The target is a STAS/SEC14 domain-containing protein from Bacillaceae.

Target sequence: MLEILPSKDMMTVAVRFSGKATQADADQLERYVAKHYGNNQKFNILAIIRDVDGTNLMGMISGLKFDAKRMNQFHKIAAVSDLQWVQSMANLGNMMPNLEVKAFAEKDLEKAWGWVITSGNGGM

Starting minibinder: GPPPPSEKEREAKYAGYMAGAMLYLYRRVLKKLEDKDKLDEKEIKKLKEDARFYRIAFKAYMIILNQ

Modelled complex:
């Protein structure tokens, strides 16, 4: 189940992911991103990850294909979760060029918002 | 030089890299679980959750790679 949430920033997609991943979830996210950002505009993601039920393998594949398709448009990804593997995935994401990924505990949602909406405009 | 890879070729290369990463992380979790006598029940549960995710993600990336 994927829910697209109200975002604090026009350049950030906020999602909550829990339970079974479905193909409809991936399609919903793809339609949203295509509408707001097209094929070239970089954007950020804030993802709240509560639990993942991988018993729907087709949904998992669809979600991972979305990631592979749009990866060159990702700028910053804030992953908000108490799940331990989320930190390891964030570390892997940081190995990609021009992508920043950071994991936050569920209690640190506001810190995640503060970090993800910070542009690289002033970065050195 | 050769032409740049297609979107499908980039997808497959990414999936292959990620499948390898999931397998590495899975094996690392299994190695930690070999020493479970030094872990409490909460730590064991979390490691089993990690292993489950890595195994499922590995399968998904392998399917993407082979399409």
């Amino acid at each position: 189940m994927l829910e697209i949430l109200p975002s604090k920033d026009m350049m950030t997609v906020a999602v909550r992911f829990s339970g079974k991943a479905t193909q409809a979830d991936a399609d919903q996210l793809e339609r949203y991103v295509a509408k707001h950002y097209g094929n070239n505009q970089k954007f950020n993601i804030l993802a709240i990850i509560r639990d993942v039920d991988g018993t729907n393998l087709m949904g998992m594949i669809s979600g991972l294909k979305f990631d592979a398709k749009r990866m060159n448009q990702f700028h910053k990804i804030a992953a908000v979760s108490d799940l331990q593997w989320v930190q390891s995935m964030a570390n892997l994401g940081n190995m990609m060029p021009n992508l920043e990924v950071k994991a936050f505990a569920e209690k640190d949602l506001e810190k995640a918002w503060g970090w993800v909406i910070t542009s690289g405009n002033g970065g050195m | 030089g050769p032409p740049p890879p297609s979107e499908k070729e980039r997808e497959a290369k990414y999936a292959g890299y990620m499948a390898g990463a999931m397998l590495y992380l899975y094996r690392r979790v299994l190695k930690k679980l070999e020493d479970k006598d030094k872990l409490d029940e909460k730590e064991i549960k979390k490691l089993k959750e990690d292993a489950r995710f890595y195994r499922i993600a590995f399968k998904a990336y392998m399917i993407i790679l082979n399409q």

Every structure and every effect on binding described here is computed, not measured.

Step 1 makes A21K, M22L and K59I in the binder, and predicted affinity is far lower. In the starting design, A21 and M22 on the first helix rest against target L92 and M89 respectively, while K59 on the second helix grazes target L57. The variant cannot be placed reliably on the target. A long, charged lysine facing a leucine is a plausible cause, though no substitution is tested alone.

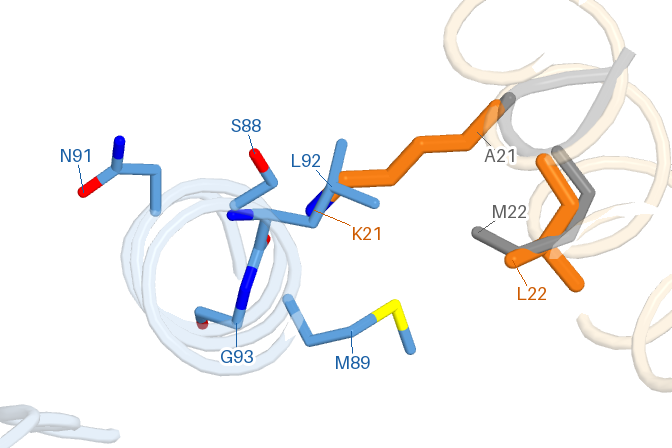
M22L and A21K near target M89 and L92, overlaid on the earlier pose, with old side chains gray, new ones orange and target residues blue. Throughout, dashed lines are the polar contacts of just the one model drawn; a bond that most other predictions lack is treated as absent in the text.

Step 2 combines E11L, M22L and Y61N, and is predicted to weaken binding greatly. Binder E11 lies against target K65, and binder Y61 against target L64. No dependable complex emerges, so the cause can only be inferred: E11L removes a negative charge beside a lysine, and Y61N trades a broad ring for a small amide.

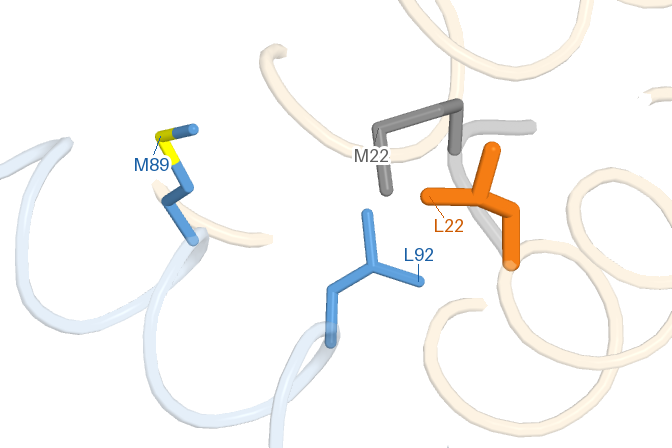
M22L beside target M89 and L92.

With G16A and I56N in step 3, the design is much less likely to bind, by the model. Binder G16 has no lasting contact with the target, whereas I56 meets target G54 and M60. Lost hydrophobic contact could matter, as could a new methyl group on the first helix, but the variant's placement is too uncertain to tell.

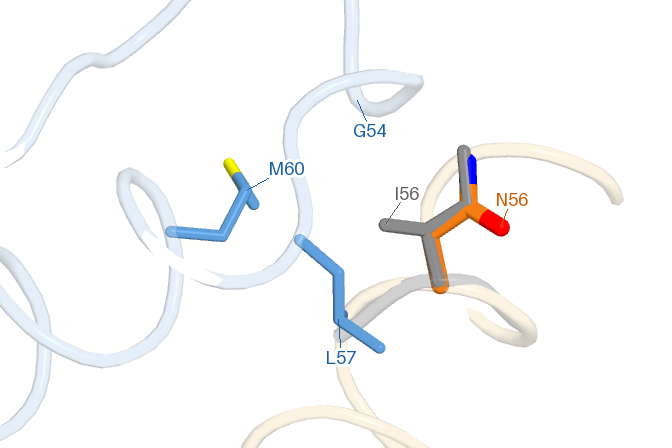
I56N near target G54, L57 and M60, overlaid on the earlier pose.

Step 4, Y54L with I64V, is computed to be unfavorable. Binder Y54 leans on target W85 and hydrogen-bonds to S88, and binder I64 sits among target I61, L64 and K65. Leucine cannot make that hydrogen bond and valine has less reach, so both may loosen the second helix, although there is no trustworthy pose to confirm it.

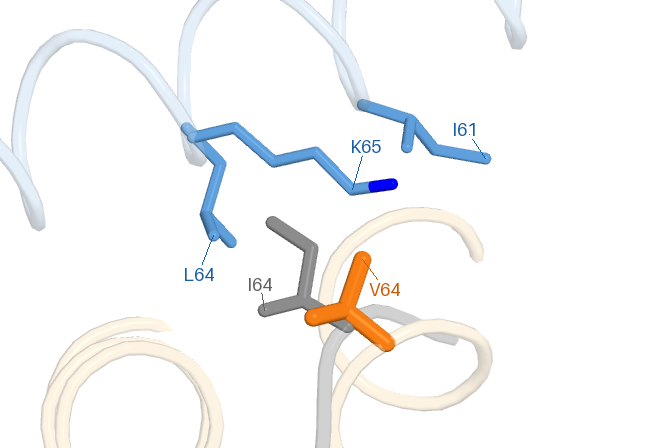
I64V beside target I61, L64 and K65.

Step 5 introduces F53Q, Y54R and Q67Y, and predicted binding is far weaker. The binder's F53 and Y54 together cover target W85, with F53 also reaching target M89, and its terminal Q67 hydrogen-bonds to target K65. The variant finds no convincing fit. Polar side chains are probably poor replacements for aromatic rings on this greasy patch.

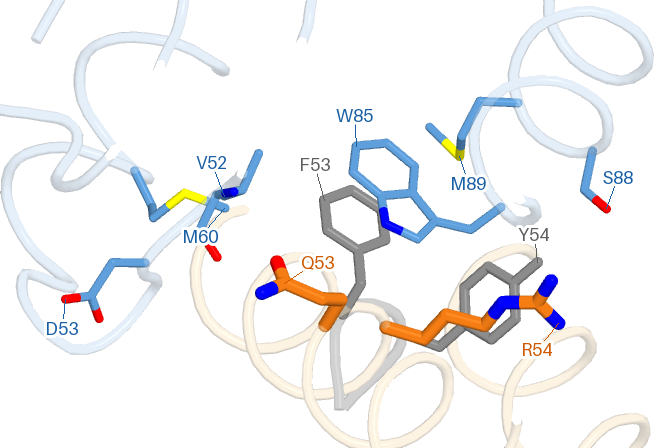
F53Q and Y54R near target W85, S88 and M89, overlaid on the earlier pose.

In step 6, A21E and R52V give much lower predicted affinity. Valine cannot keep the salt bridge from binder R52 to target D53, and glutamate brings a charge to the position facing target L92. The bound arrangement is unresolved, but together with step 1 this suggests that binder position 21 takes neither charge well.

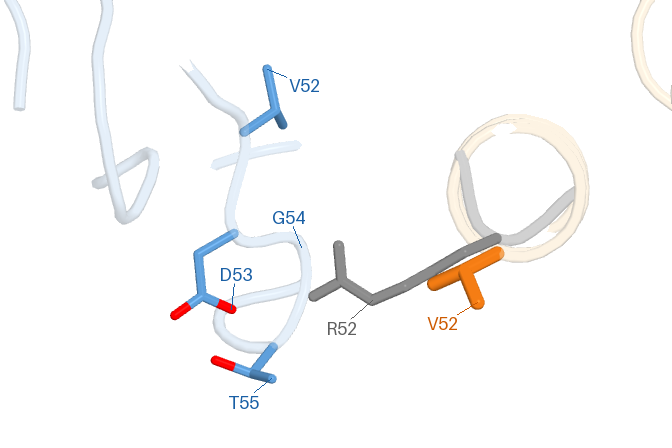
R52V near target D53, overlaid on the earlier pose.

Step 7 makes P5L, Y14W and Y17M, and predicted affinity is higher. Binder W14, on the first helix, meets the same target residues as the tyrosine: A68, M71 and M96. Its larger ring may cover them more fully. Binder position 17 goes from brushing target M95 and M96 to brushing only M96, and position 5, in a loop, has no persistent contact either way. The contacts do not single out a cause. All three substitutions carry forward into the best design so far.

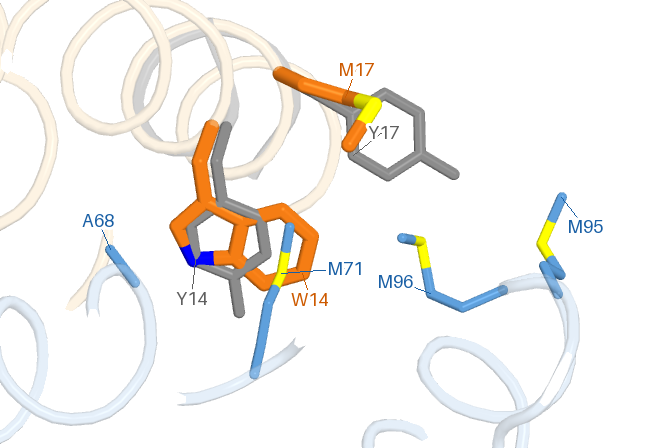
Y14W and Y17M beside target A68, M71, M95 and M96.

Step 8 adds K46Q, Y54I and I63W, a set computed to be strongly unfavorable. Beforehand, binder K46 only skims target Q84, and binder I63 fits against target L57 and I61. The variant has no reliable pose. Tryptophan may be too bulky at position 63, and Y54I again removes the ring and hydroxyl that engage target W85 and S88.

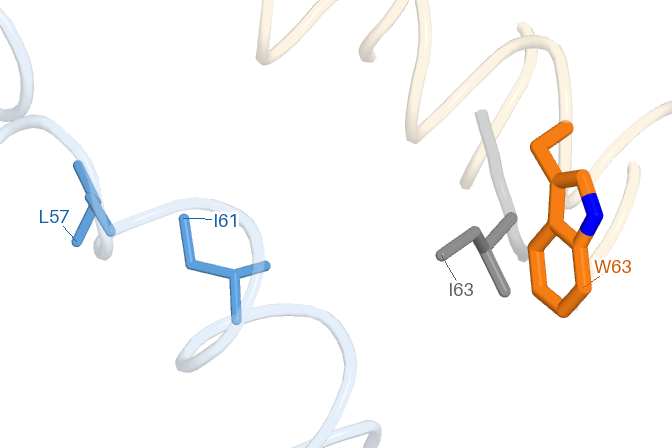
I63W beside target L57 and I61.

Step 9 pairs M22L with E41K and is predicted to strengthen binding greatly. Binder L22 rests on target L92, where the methionine met M89. Binder E11 gains contact with target A68 and K69, and W14 gains a hydrogen bond to target N72, while binder A21 leaves target L92 and binder D50 leaves target W85. Leucine may help the first helix settle differently, but K41, though it makes no steady contact, could contribute through charge or helix stability. Both are kept. In hindsight, M22L's companions are the likelier culprits in steps 1 and 2.

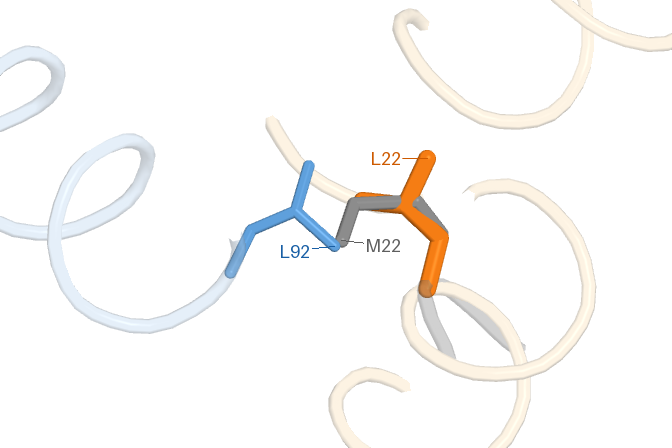
M22L beside target L92, with the old binder overlaid on the new pose.

After E11M and I63D in step 10, predicted binding is weaker. Binder M11 keeps target K65 and A68 but loses K69, and binder D63 gives up the isoleucine's hold on target L57 and I61. The pose shifts, and W14 swaps its hydrogen bond from target N72 to D67. Both substitutions look mismatched, since one removes an acid from beside lysines and the other offers an acid to hydrophobic residues.

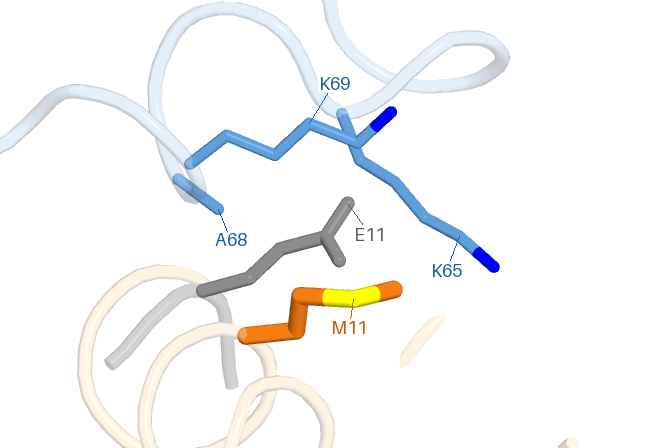
E11M beside target K65, A68 and K69.

Step 11, F53Y with I64V, leaves the design less likely to bind, by the model. In the best design so far, F53 nestles among target M60, W85, S88 and M89. Tyrosine retains only W85 of these and meets target G54 and T55 instead, perhaps because its hydroxyl suits the largely nonpolar site poorly. The shorter binder V64 loses target I61, L64 and K65. Either change could account for the decline.

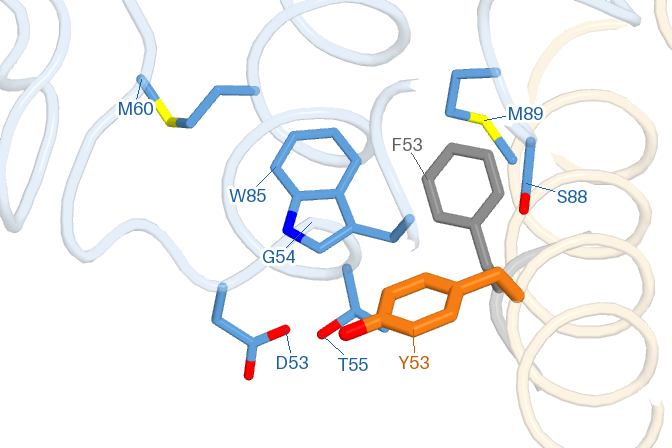
F53Y among target G54, T55, M60, W85, S88 and M89.

Step 12 brings M18F, L25F and K46S, and predicted affinity is far lower. Binder M18 lies among target M71, L92 and M96, binder L25 touches target L92 and M95, and binder K46 meets target Q84, with a backbone hydrogen bond. No credible complex is found. Two rigid rings may crowd a surface that aliphatic side chains already fill.

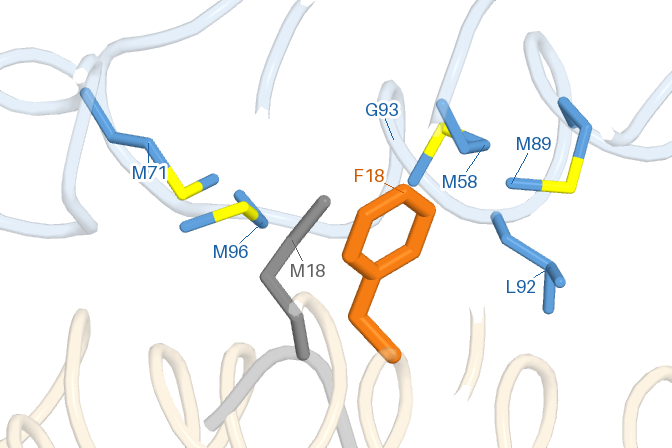
M18F among target M58, M71, L92 and M96.

F53V and K59F, in step 13, are predicted to weaken binding sharply. Valine is probably too short to span the site around target W85 and M89 as F53 does, and it is also less suited to a helix. K59F puts a ring where the lysine lies along target L57. With the variant's position uncertain, neither effect can be confirmed.

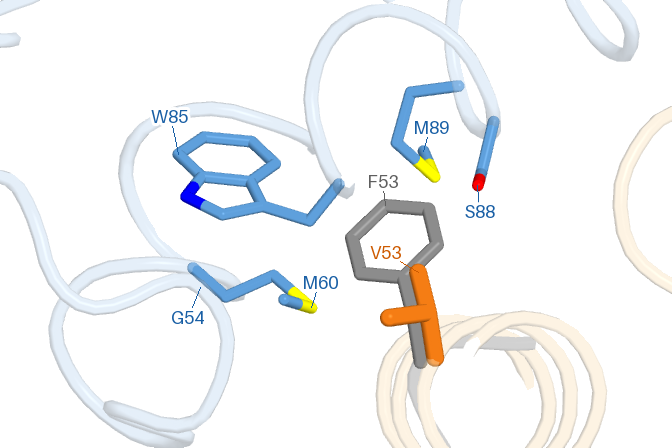
F53V near target M60, W85, S88 and M89.

Step 14 makes W14Y, L22A and K46E, and predicted binding is about the same. Binder Y14 holds target A68, M71 and M96 but loses P97 and the hydrogen bond to N72. Binder A22 still reaches target L92, and E46 still touches target Q84. Unless the effects cancel, these positions have some latitude, and the bond to N72 seems dispensable. The substitutions are not carried forward.

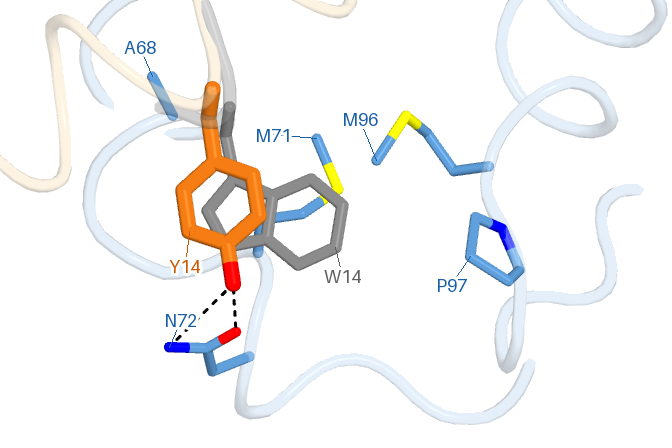
W14Y among target A68, M71, N72, M96 and P97.

In step 15, L22Y and I56Y are computed to be highly unfavorable. Binder L22 adjoins target L92, and binder I56 adjoins target T55, L57 and M60. The variant cannot be positioned with confidence. A bulky tyrosine on each helix may keep the binder from seating closely.

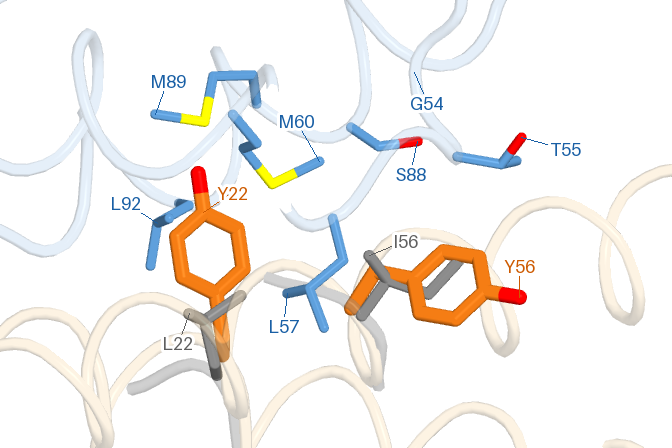
I56Y and L22Y near target T55, L57, M60 and L92, overlaid on the earlier pose.

With R10Q and I56N in step 16, predicted binding is stronger. Binder R10 only grazes target A68 and N72, whereas Q10 rests on target M71. Binder N56 gives up target L57 and M60 but hydrogen-bonds to T55, a natural partner for a small amide. Elsewhere, W14 moves its hydrogen bond from target N72 to D67, and F53 gains target G54. Both substitutions join the best design so far. Since I56N also appears in step 3, the loss there may stem from G16A or from the different surrounding sequence.

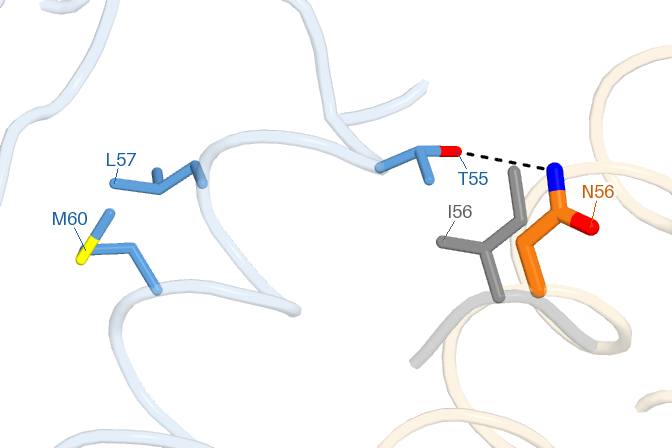
I56N beside target T55, L57 and M60.

Step 17 combines E7L, Y24R and Y54P, and the design is far less likely to bind, by the model. Binder E7 hardly reaches target K69, but Y24 lies on target M95 and Y54 now hydrogen-bonds to the backbone of target S88. No clear pose results. Proline cannot make the tyrosine's bond and probably distorts the second helix, while arginine brings a charge to a hydrophobic contact.

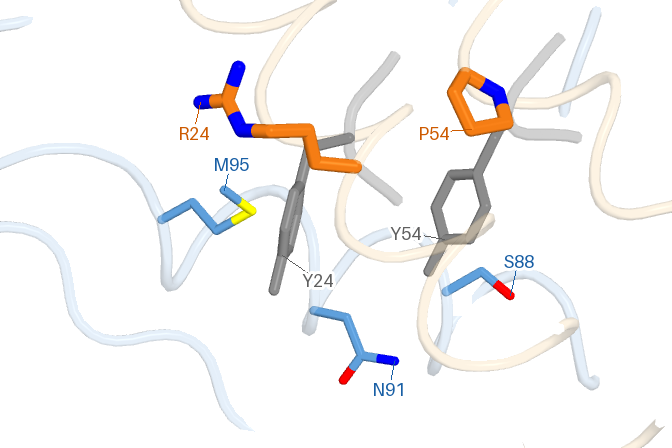
Y54P and Y24R near target S88, N91 and M95, overlaid on the earlier pose.

Step 18 makes E11L, M18F and K46S, and predicted affinity is much lower. Binder L11 keeps only a glancing contact with target A68. Binder F18 retains target L92 and M96 and adds M71, and S46 hydrogen-bonds to target Q84, so neither looks harmful locally. However, W14 gains target P97 while losing A68 and D67, hydrogen bond included. The ring at position 18 may displace the tryptophan one helical turn away, though E11L could also be responsible.

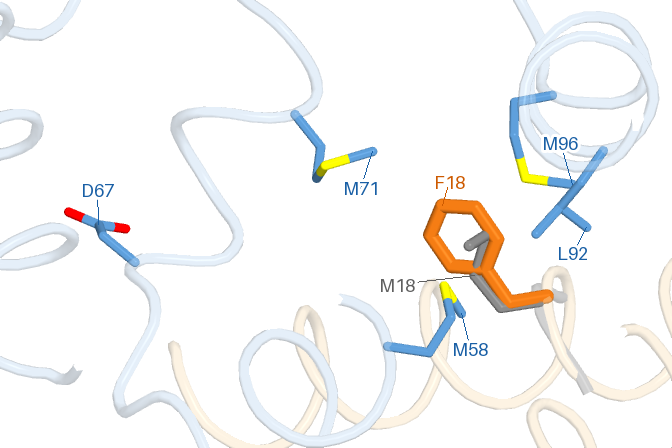
M18F among target D67, M71, L92 and M96.

In step 19, W14M and M18F are predicted to weaken binding greatly. Binder W14 spans target D67, A68, M71 and M96, and methionine offers neither its flat ring nor a hydrogen-bond donor for D67. The variant has no dependable placement. Every design with M18F fares much worse, which casts suspicion on it, although it never appears alone.

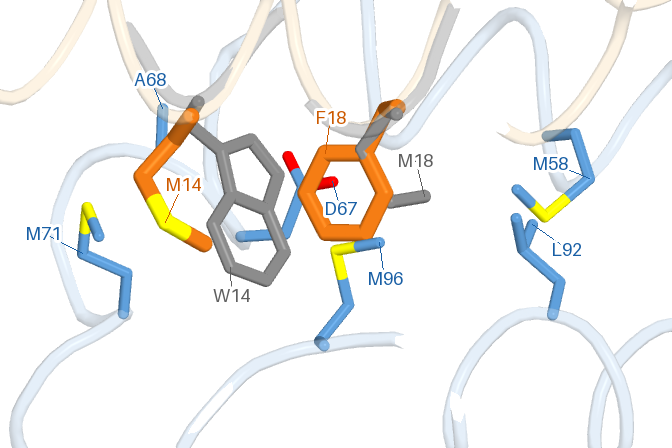
W14M and M18F near target D67, A68, M71, L92 and M96, overlaid on the earlier pose.

The best design overall comes from step 16 and carries P5L, R10Q, Y14W, Y17M, M22L, E41K and I56N. Its predicted binding is far stronger than that of the starting design, and its interface is modelled with confidence.

Final sequence: GPPPLSEKEQEAKWAGMMAGALLYLYRRVLKKLEDKDKLDKKEIKKLKEDARFYRNAFKAYMIILNQ

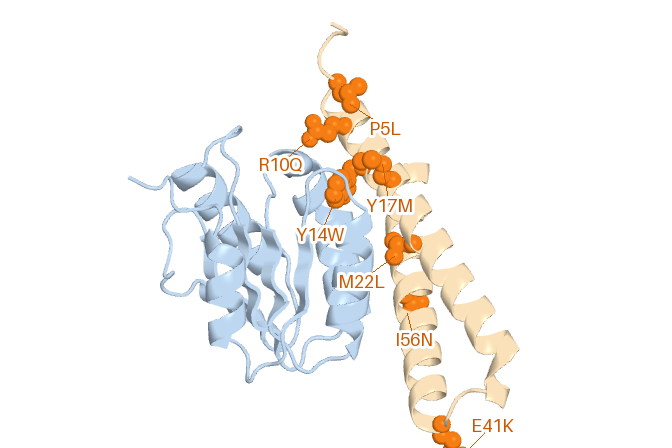
The final complex, with the target pale blue, the binder pale orange and side chains that differ from the start as orange spheres.

The predictions favor a binder that lays two helices across the target's methionine-rich surface. On the first helix, they favor an aromatic residue at position 14 against target A68, M71 and M96. Tryptophan can also hydrogen-bond to target D67, though tyrosine appears workable. Nonpolar, nonaromatic side chains at binder positions 17, 18, 21, 22 and 25, joined by Y24, cover target L92, M95, M96 and P97. Binder Q10 and E11 border this patch at target M71 and A68.

On the second helix, the predictions favor phenylalanine at position 53 against target M58, W85 and M89, and tyrosine at 54 against target S88. Hydrogen bonds surround this core, from binder D50 to target S88, binder N56 to target T55 and binder Y61 to target D67. Isoleucine remains the preferred choice at binder positions 63 and 64.

Because substitutions always come in groups, the cautions are inferences. The predictions argue against charge at binder position 21, large rings at 18, 22 or 56, loss of the ring at 14, and the replacements tried for E11, F53 and Y54. They favor hydrophobic side chains sized to their sites, with polar groups placed where the target offers a partner.